User: The target is a bacterial 4,5-DOPA dioxygenase extradiol.

Target sequence: MMPALFVGHGSPMNALSENDFSREWKRLGATIERPRAILAVSAHWLRRGTAVTAMTQPATIHDFYGFPEELFSVQYQAPGSPELARRVADLVGSTALDQEWGLDHGTWSVLVHMYPEANIPVVQLSLDIQLSAQEHYDLGRRLQPLREEGILILGSGDIVHNLGRMDWGRRQGFDWAESVNEQVKQWIKAEDHRSVIDCEKLGGDFKQAIPTPDHFWPLLYVLGASKVGEAMEFFNDAIPFGAISMTGVKIG

Starting minibinder: MKRWELTLEEVRKVLAEVLGLDPDDFDLDEIVVYSYDSDDLGSVTFAIADKGDENEDNWRWFRISF

Predicted structure:
Amino acid sequence: MMPALFVGHGSPMNALSENDFSREWKRLGATIERPRAILAVSAHWLRRGTAVTAMTQPATIHDFYGFPEELFSVQYQAPGSPELARRVADLVGSTALDQEWGLDHGTWSVLVHMYPEANIPVVQLSLDIQLSAQEHYDLGRRLQPLREEGILILGSGDIVHNLGRMDWGRRQGFDWAESVNEQVKQWIKAEDHRSVIDCEKLGGDFKQAIPTPDHFWPLLYVLGASKVGEAMEFFNDAIPFGAISMTGVKIG
Amino acid sequence: MKRWELTLEEVRKVLAEVLGLDPDDFDLDEIVVYSYDSDDLGSVTFAIADKGDENEDNWRWFRISF
Repeated sequence: MMPALFVGHGSPMNALSENDFSREWKRLGATIERPRAILAVSAHWLRRGTAVTAMTQPATIHDFYGFPEELFSVQYQAPGSPELARRVADLVGSTALDQEWGLDHGTWSVLVHMYPEANIPVVQLSLDIQLSAQEHYDLGRRLQPLREEGILILGSGDIVHNLGRMDWGRRQGFDWAESVNEQVKQWIKAEDHRSVIDCEKLGGDFKQAIPTPDHFWPLLYVLGASKVGEAMEFFNDAIPFGAISMTGVKIG
Repeated sequence: MKRWELTLEEVRKVLAEVLGLDPDDFDLDEIVVYSYDSDDLGSVTFAIADKGDENEDNWRWFRISF
């Protein structure tokens, strides 16, 4: 059975960088049993209605501006999988087979380090902005059988994500960011998924650390796809710039 | 949109770690780097300008989503 993986992806520039975060992504790619395909749930594909990429050759989406030509020449030319897309649609229900999206940086900035050969098929599943946290988690539950089918489920977001509170000179999280990140880790360790789902209802530090749900929701898919009693490995447990958590978790 | 002029230490970190540029390719005493604080779509905007050049059309602009 394949693991389920949540990654705090942080800056897209990590795709081009040799740092502690990208080195850990390389280690994960080398130690996880090679998947047959990858299903990625990225914080950066938000839409009304659930969709899954169904093309055979997804484009590399460059969602930044002003960078030198060599940065825009980065291509992650992994194939798609119409077969996996249909399987996902069967499990989730009410899902559009999309031909327009591709691989956004939440996906390829991690995968360039984990699987640099770009030869494992990748399919992305959208985040439906109309769904509650509970409904996102429930979709993750429906995807659990894929782990028995050789599919690596990759949620890519950030537990703490507040671009309005960044401090570019800071290497550690603000106290409120560290507190929220640690509390979410403790809930994950305890398999208290109810608290993780409901934390958006908490005010104070939770509202500050998670002002919008888009980077948090991918975690709910990973937790939904987990089974009780699986081993857990946390990695990249740091909060650069005060308000962007790089914390990841491998389950299974 | 509120902007902040970065300190020299911040400039080096942002150039290298956020923008993927080599700080040694710049004369850091002759440039200013601004960060724009407000972004309603989850992006951060930076601008690199030569000191004294107030014509924003000459500046290098970067917009990045985390």

All structures and binding changes here are computed predictions, unconfirmed by measurement.

Should I expect K13S in the binder to leave binding intact, or change it?

Model: Change it for the better, according to the prediction, so K13S is carried forward. On the binder's first helix, K13 hydrogen-bonds to the backbone of target G169, whereas serine bonds to that of W168. Binder E17 also gains a salt bridge with target R171, while binder S35 loses its hydrogen bond to W168. The shorter side chain may let the helix settle better against this target loop.

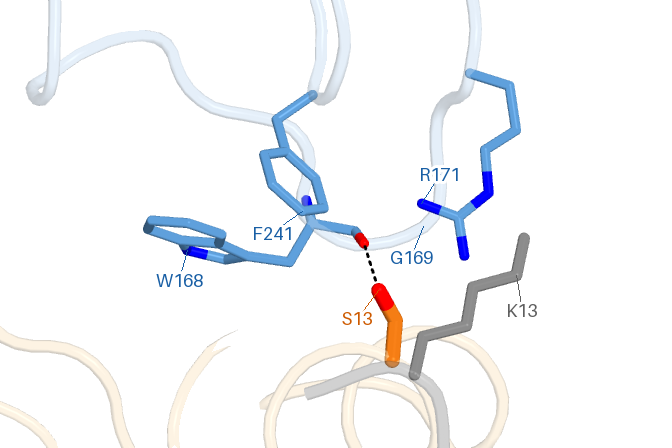
K13S is shown with the old side chain in gray, the new one in orange, and target W168, G169, R171 and F241 in blue. The close-ups each come from a single predicted structure, whose polar contacts are dashed; the text goes by what most predictions agree on, which may be fewer bonds.

User: Choose one label for I64V: beneficial, detrimental, or neutral.

Model: Neutral, as predicted against the best design so far, so I64 stays. Either residue, on the binder's fourth strand, rests against target P12 and F67, suggesting that this hydrophobic contact can spare a carbon.

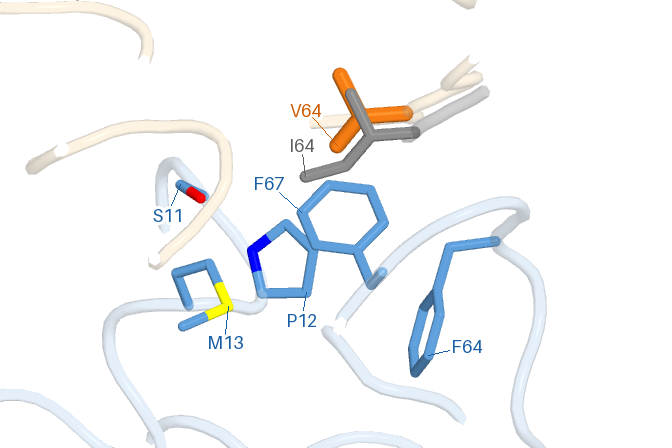
I64V is shown with target S11, P12, M13, F64 and F67.

User: F66N would impair recognition of the target. True?

Model: True, predicted recognition is severely impaired, and F66 stays. This last binder residue nestles against target G10, S11, L163 and W168, while its backbone hydrogen-bonds to target H44, H161 and H215. With asparagine, the binder cannot be placed reliably. A small polar amide probably cannot replace the ring's hydrophobic packing.

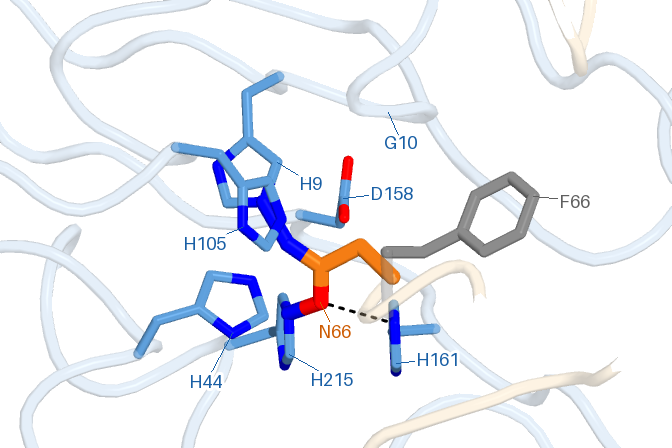
F66N is shown among target residues including G10, H44, H161 and H215.

User: How does binding shift, if at all, with S13T?

Model: It doesn't shift appreciably in the prediction, so serine remains. Threonine gives up the hydrogen bond to the target's W168 backbone and touches target F241 instead. Either the new contact compensates, or being small matters more here than that particular bond.

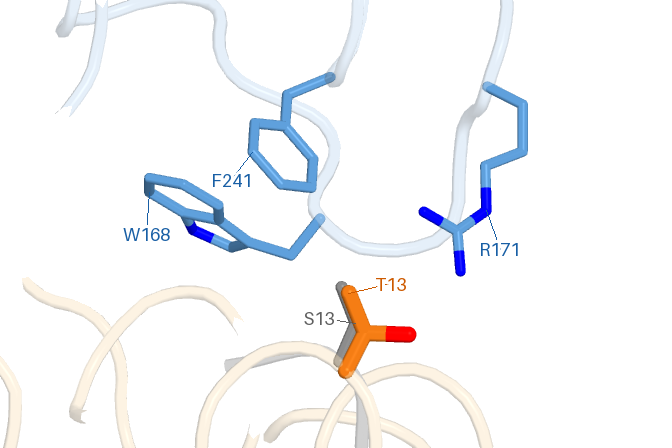
S13T is shown beside target W168, R171 and F241.

User: Is the S65Q variant a poorer binder than the best design so far?

Model: No, it is predicted to be equivalent, and S65 stays. In the binder's terminal loop, both residues hydrogen-bond through their backbone to target H105. Glutamine adds a hydrogen bond to target D63, whose value may be offset by the cost of immobilizing a longer side chain.

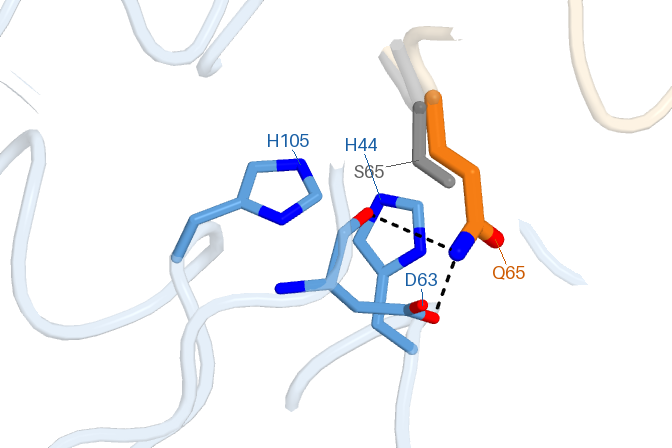
S65Q is shown with target H44, D63 and H105.

User: Should I expect V18F to preserve binding, or change it?

Model: Expect a large change for the worse, so V18 is retained. From the binder's first helix, valine fits against target W168 and F241. The phenylalanine variant has no dependable modelled arrangement, so its contacts are unknown, but the ring is plausibly too bulky for that space.

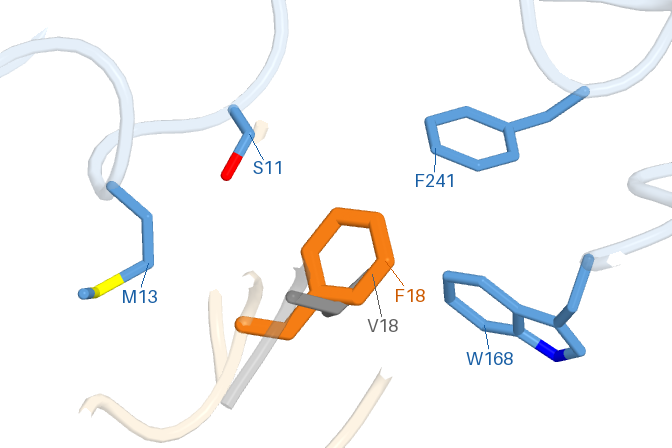
V18F is shown with target S11, M13, W168 and F241.

User: Which label fits R63V: beneficial, detrimental, or neutral?

Model: Neutral is the prediction, so R63 stays. This position on the binder's fourth strand forms a backbone-to-backbone hydrogen bond with target Y65. Valine keeps the bond and also leans against Y65, with no evident benefit. The main chain probably matters more here than the side chain.

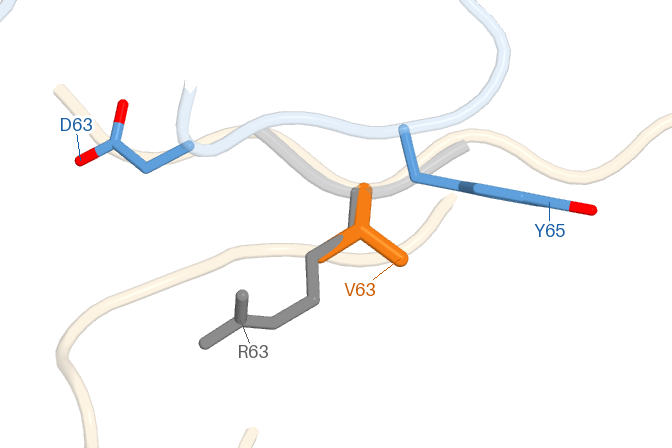
R63V is shown with target D63 and Y65.

User: W4R would impair recognition of the target. True?

Model: Not true; predicted recognition improves greatly, and W4R joins K13S in the best design so far. On the binder's first strand, tryptophan makes no lasting target contact, whereas arginine hydrogen-bonds to the backbone of target M166. Its long reach and hydrogen-bond donors likely suit an accessible loop backbone. Binder L6 also comes against target W168, and binder L41 against target P211, so some of the benefit may come from broader packing.

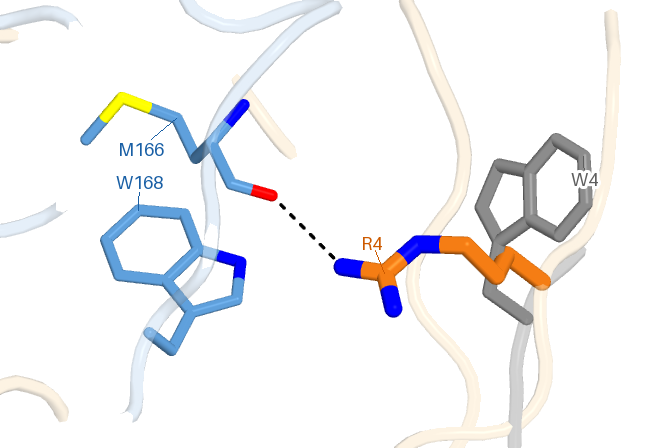
W4R is shown beside target M166 and W168.

User: Can you tell me how binding shifts, if at all, with S13I?

Model: It is predicted to shift downward, so S13 is kept. Isoleucine presses against target W168 and G169, but its side chain cannot make serine's hydrogen bond to the W168 backbone, and binder L6 loses contact with W168. With threonine tolerated and both lysine and isoleucine less favorable, this position seems to prefer a small polar residue.

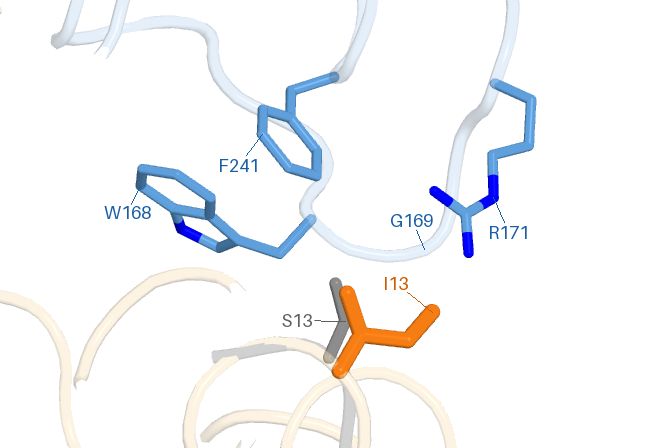
S13I is shown with target W168, G169, R171 and F241.

User: Is the E10Q variant a poorer binder than the best design so far?

Model: Yes, it is predicted to be poorer, and E10 stays. On the binder's first helix, glutamate lies near the likewise negative target D167, but it also rests on target W168 and hydrogen-bonds to its backbone. Glutamine still touches W168 but bonds to D167 instead. Binder L6 loses its W168 contact, while binder D37 gains one with target G164. The interactions with W168 appear to be worth more than relief from the charge repulsion.

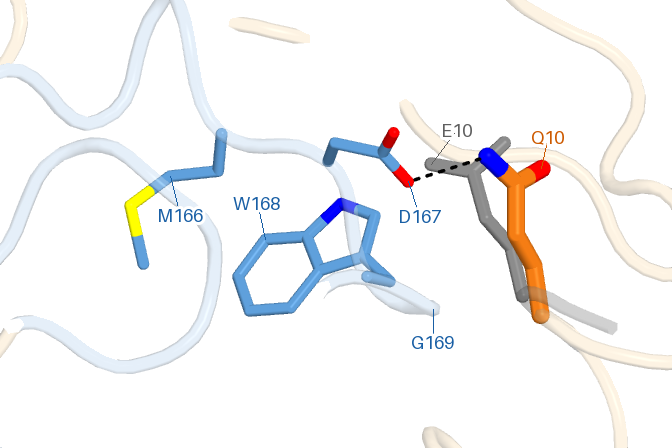
E10Q is shown with target M166, D167, W168 and G169.

User: Should I expect D37V to leave binding intact, or change it?

Model: Expect a change for the better, so D37V is carried forward with K13S and W4R. On the binder's second strand, aspartate only grazes target L163 and G164, whereas valine sits against both. A compact hydrophobic side chain probably suits this nonpolar patch better than a charged one that prefers to stay in water. Valine also tends to favor strands.

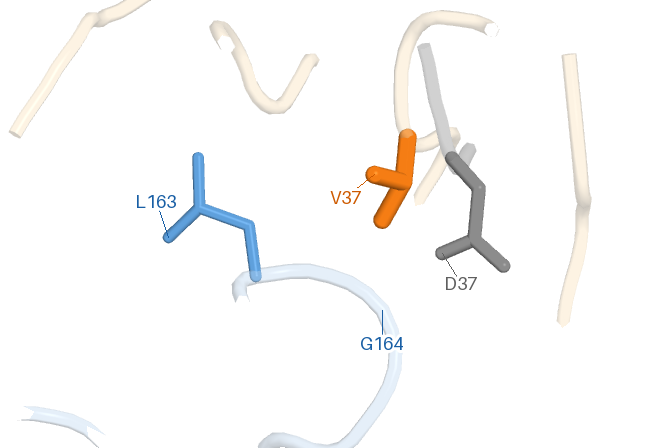
D37V is shown beside target L163 and G164.

User: Choose one label for S43N: beneficial, detrimental, or neutral.

Model: Detrimental in the prediction, so S43 remains. In this binder loop, serine and asparagine both merely brush target L163. Elsewhere, binder L41 loses contact with target P211, while binder W61 gains one with target Y65 and binder F66 with target I244. These mixed changes do not clearly explain the decline.

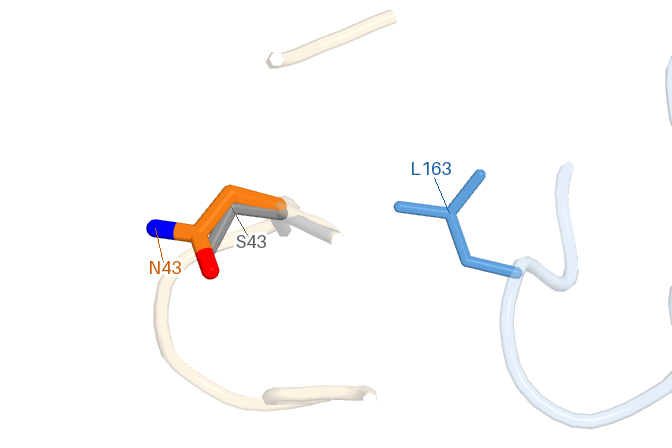
S43N is shown beside target L163.

User: E10K would impair recognition of the target. True?

Model: True, predicted recognition falls sharply, and E10 is retained. Lysine forms a salt bridge with target D167 but gives up both the backbone hydrogen bond and the packing with target W168. Binder R4 also loses its bond to the target's M166 backbone, and binder L6 leaves W168. New contacts, from binder I64 to target F64 and from binder F66 to target M166 and F241, apparently cannot compensate. As with glutamine, pairing with D167 seems to cost a more valuable hold on the surrounding loop.

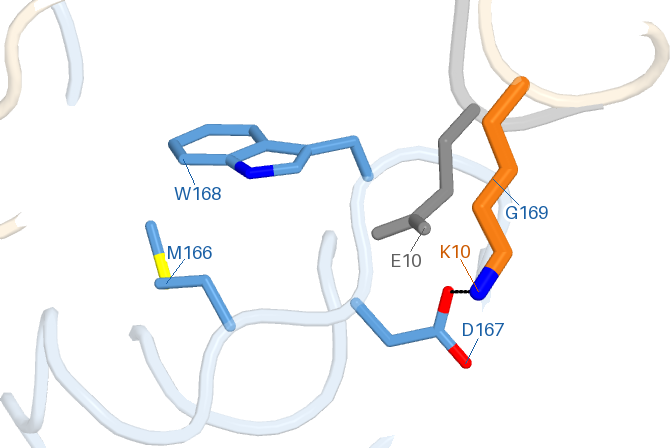
E10K is shown with target M166, D167, W168 and G169.

User: How does binding shift, if at all, with the L19F variant?

Model: Predicted binding shifts downward, so L19 stays. From the binder's first helix, both leucine and phenylalanine lie against target F67. With the substitution, neighboring binder V18 trades its contact with target F241 for one with F67, and binder I64 picks up target F64. The larger ring may nudge the helix into a less favorable fit.

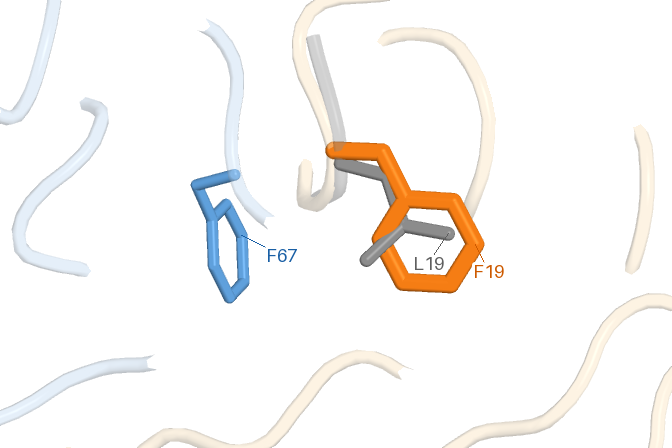
L19F is shown beside target F67.

User: Is the E56P variant a poorer binder than the best design so far?

Model: No, it is modelled as equivalent, and E56 is kept. Neither residue makes a persistent target contact from this binder loop. Away from the interface, losing a charge and stiffening the backbone seem to matter little.

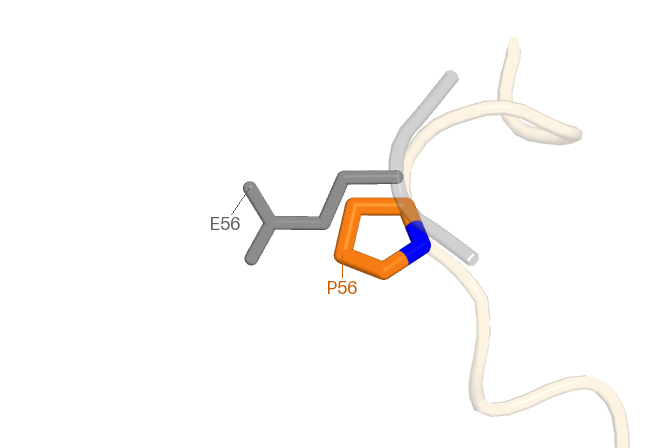
E56P is shown with no target residue near enough to be drawn.

User: Should I expect F66L to preserve binding, or change it?

Model: Expect binding to stay about the same, so F66 remains. Leucine keeps the contacts with target S11, L163 and W168 and exchanges G10 for I244. Its backbone still hydrogen-bonds to target H161 and H215, though no longer to H44, and binder I64 gains contact with target F64. Set beside the asparagine variant, this suggests that the position needs hydrophobic bulk but not necessarily an aromatic ring.

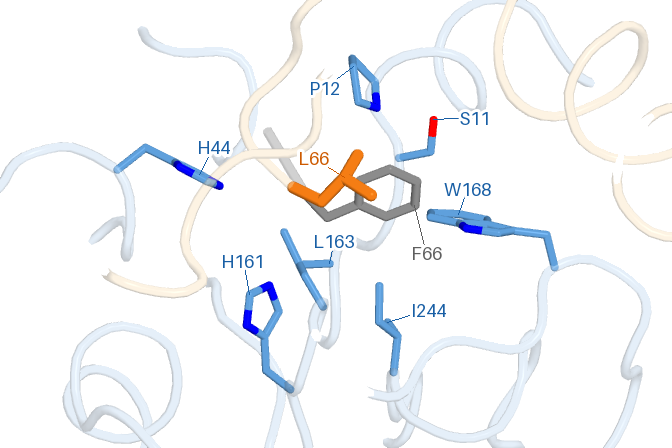
F66L is shown among target residues including S11, H44, H161, L163, W168 and I244.

User: Which design is best overall?

Model: The one carrying W4R, K13S and D37V. It is predicted to bind far better than the starting minibinder, and its interface is modelled with confidence.

Final sequence: MKRRELTLEEVRSVLAEVLGLDPDDFDLDEIVVYSYVSDDLGSVTFAIADKGDENEDNWRWFRISF

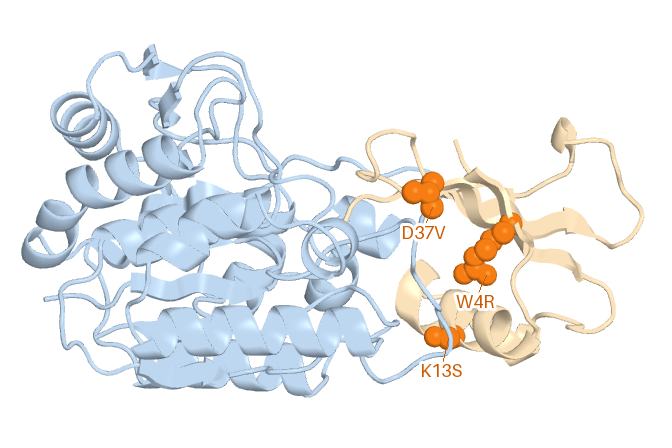
The whole final complex is shown with the target in pale blue, the binder in pale orange, and the side chains from W4R, K13S and D37V as orange spheres.

User: What does this target want from a binder?

Model: The predictions favor a hydrophobic enclosure around target W168, built from binder L6, V14, V18, V44, F46 and F66. Binder position 66 needs a sizeable nonpolar side chain, phenylalanine or leucine, with its backbone reaching the target's histidines. Valine suits binder position 37, against target L163 and G164. Binder L19, F62 and I64 cover target F67, and valine serves about as well at 64.

They also favor hydrogen bonds to the target loop's backbone: binder R4 to M166, and binder E10 and S13 to W168. Threonine is an acceptable alternative at 13 even without that bond. Binder positions 63 and 65, which bond through their own backbones, tolerate the substitutions tried, as does the distant position 56.

The predictions argue against phenylalanine at binder position 19 and especially 18, lysine or isoleucine at 13, and asparagine at 43 or, far more strongly, 66. They also discourage replacing binder E10 just because it lies near target D167, since its hold on W168 appears to outweigh the like charges.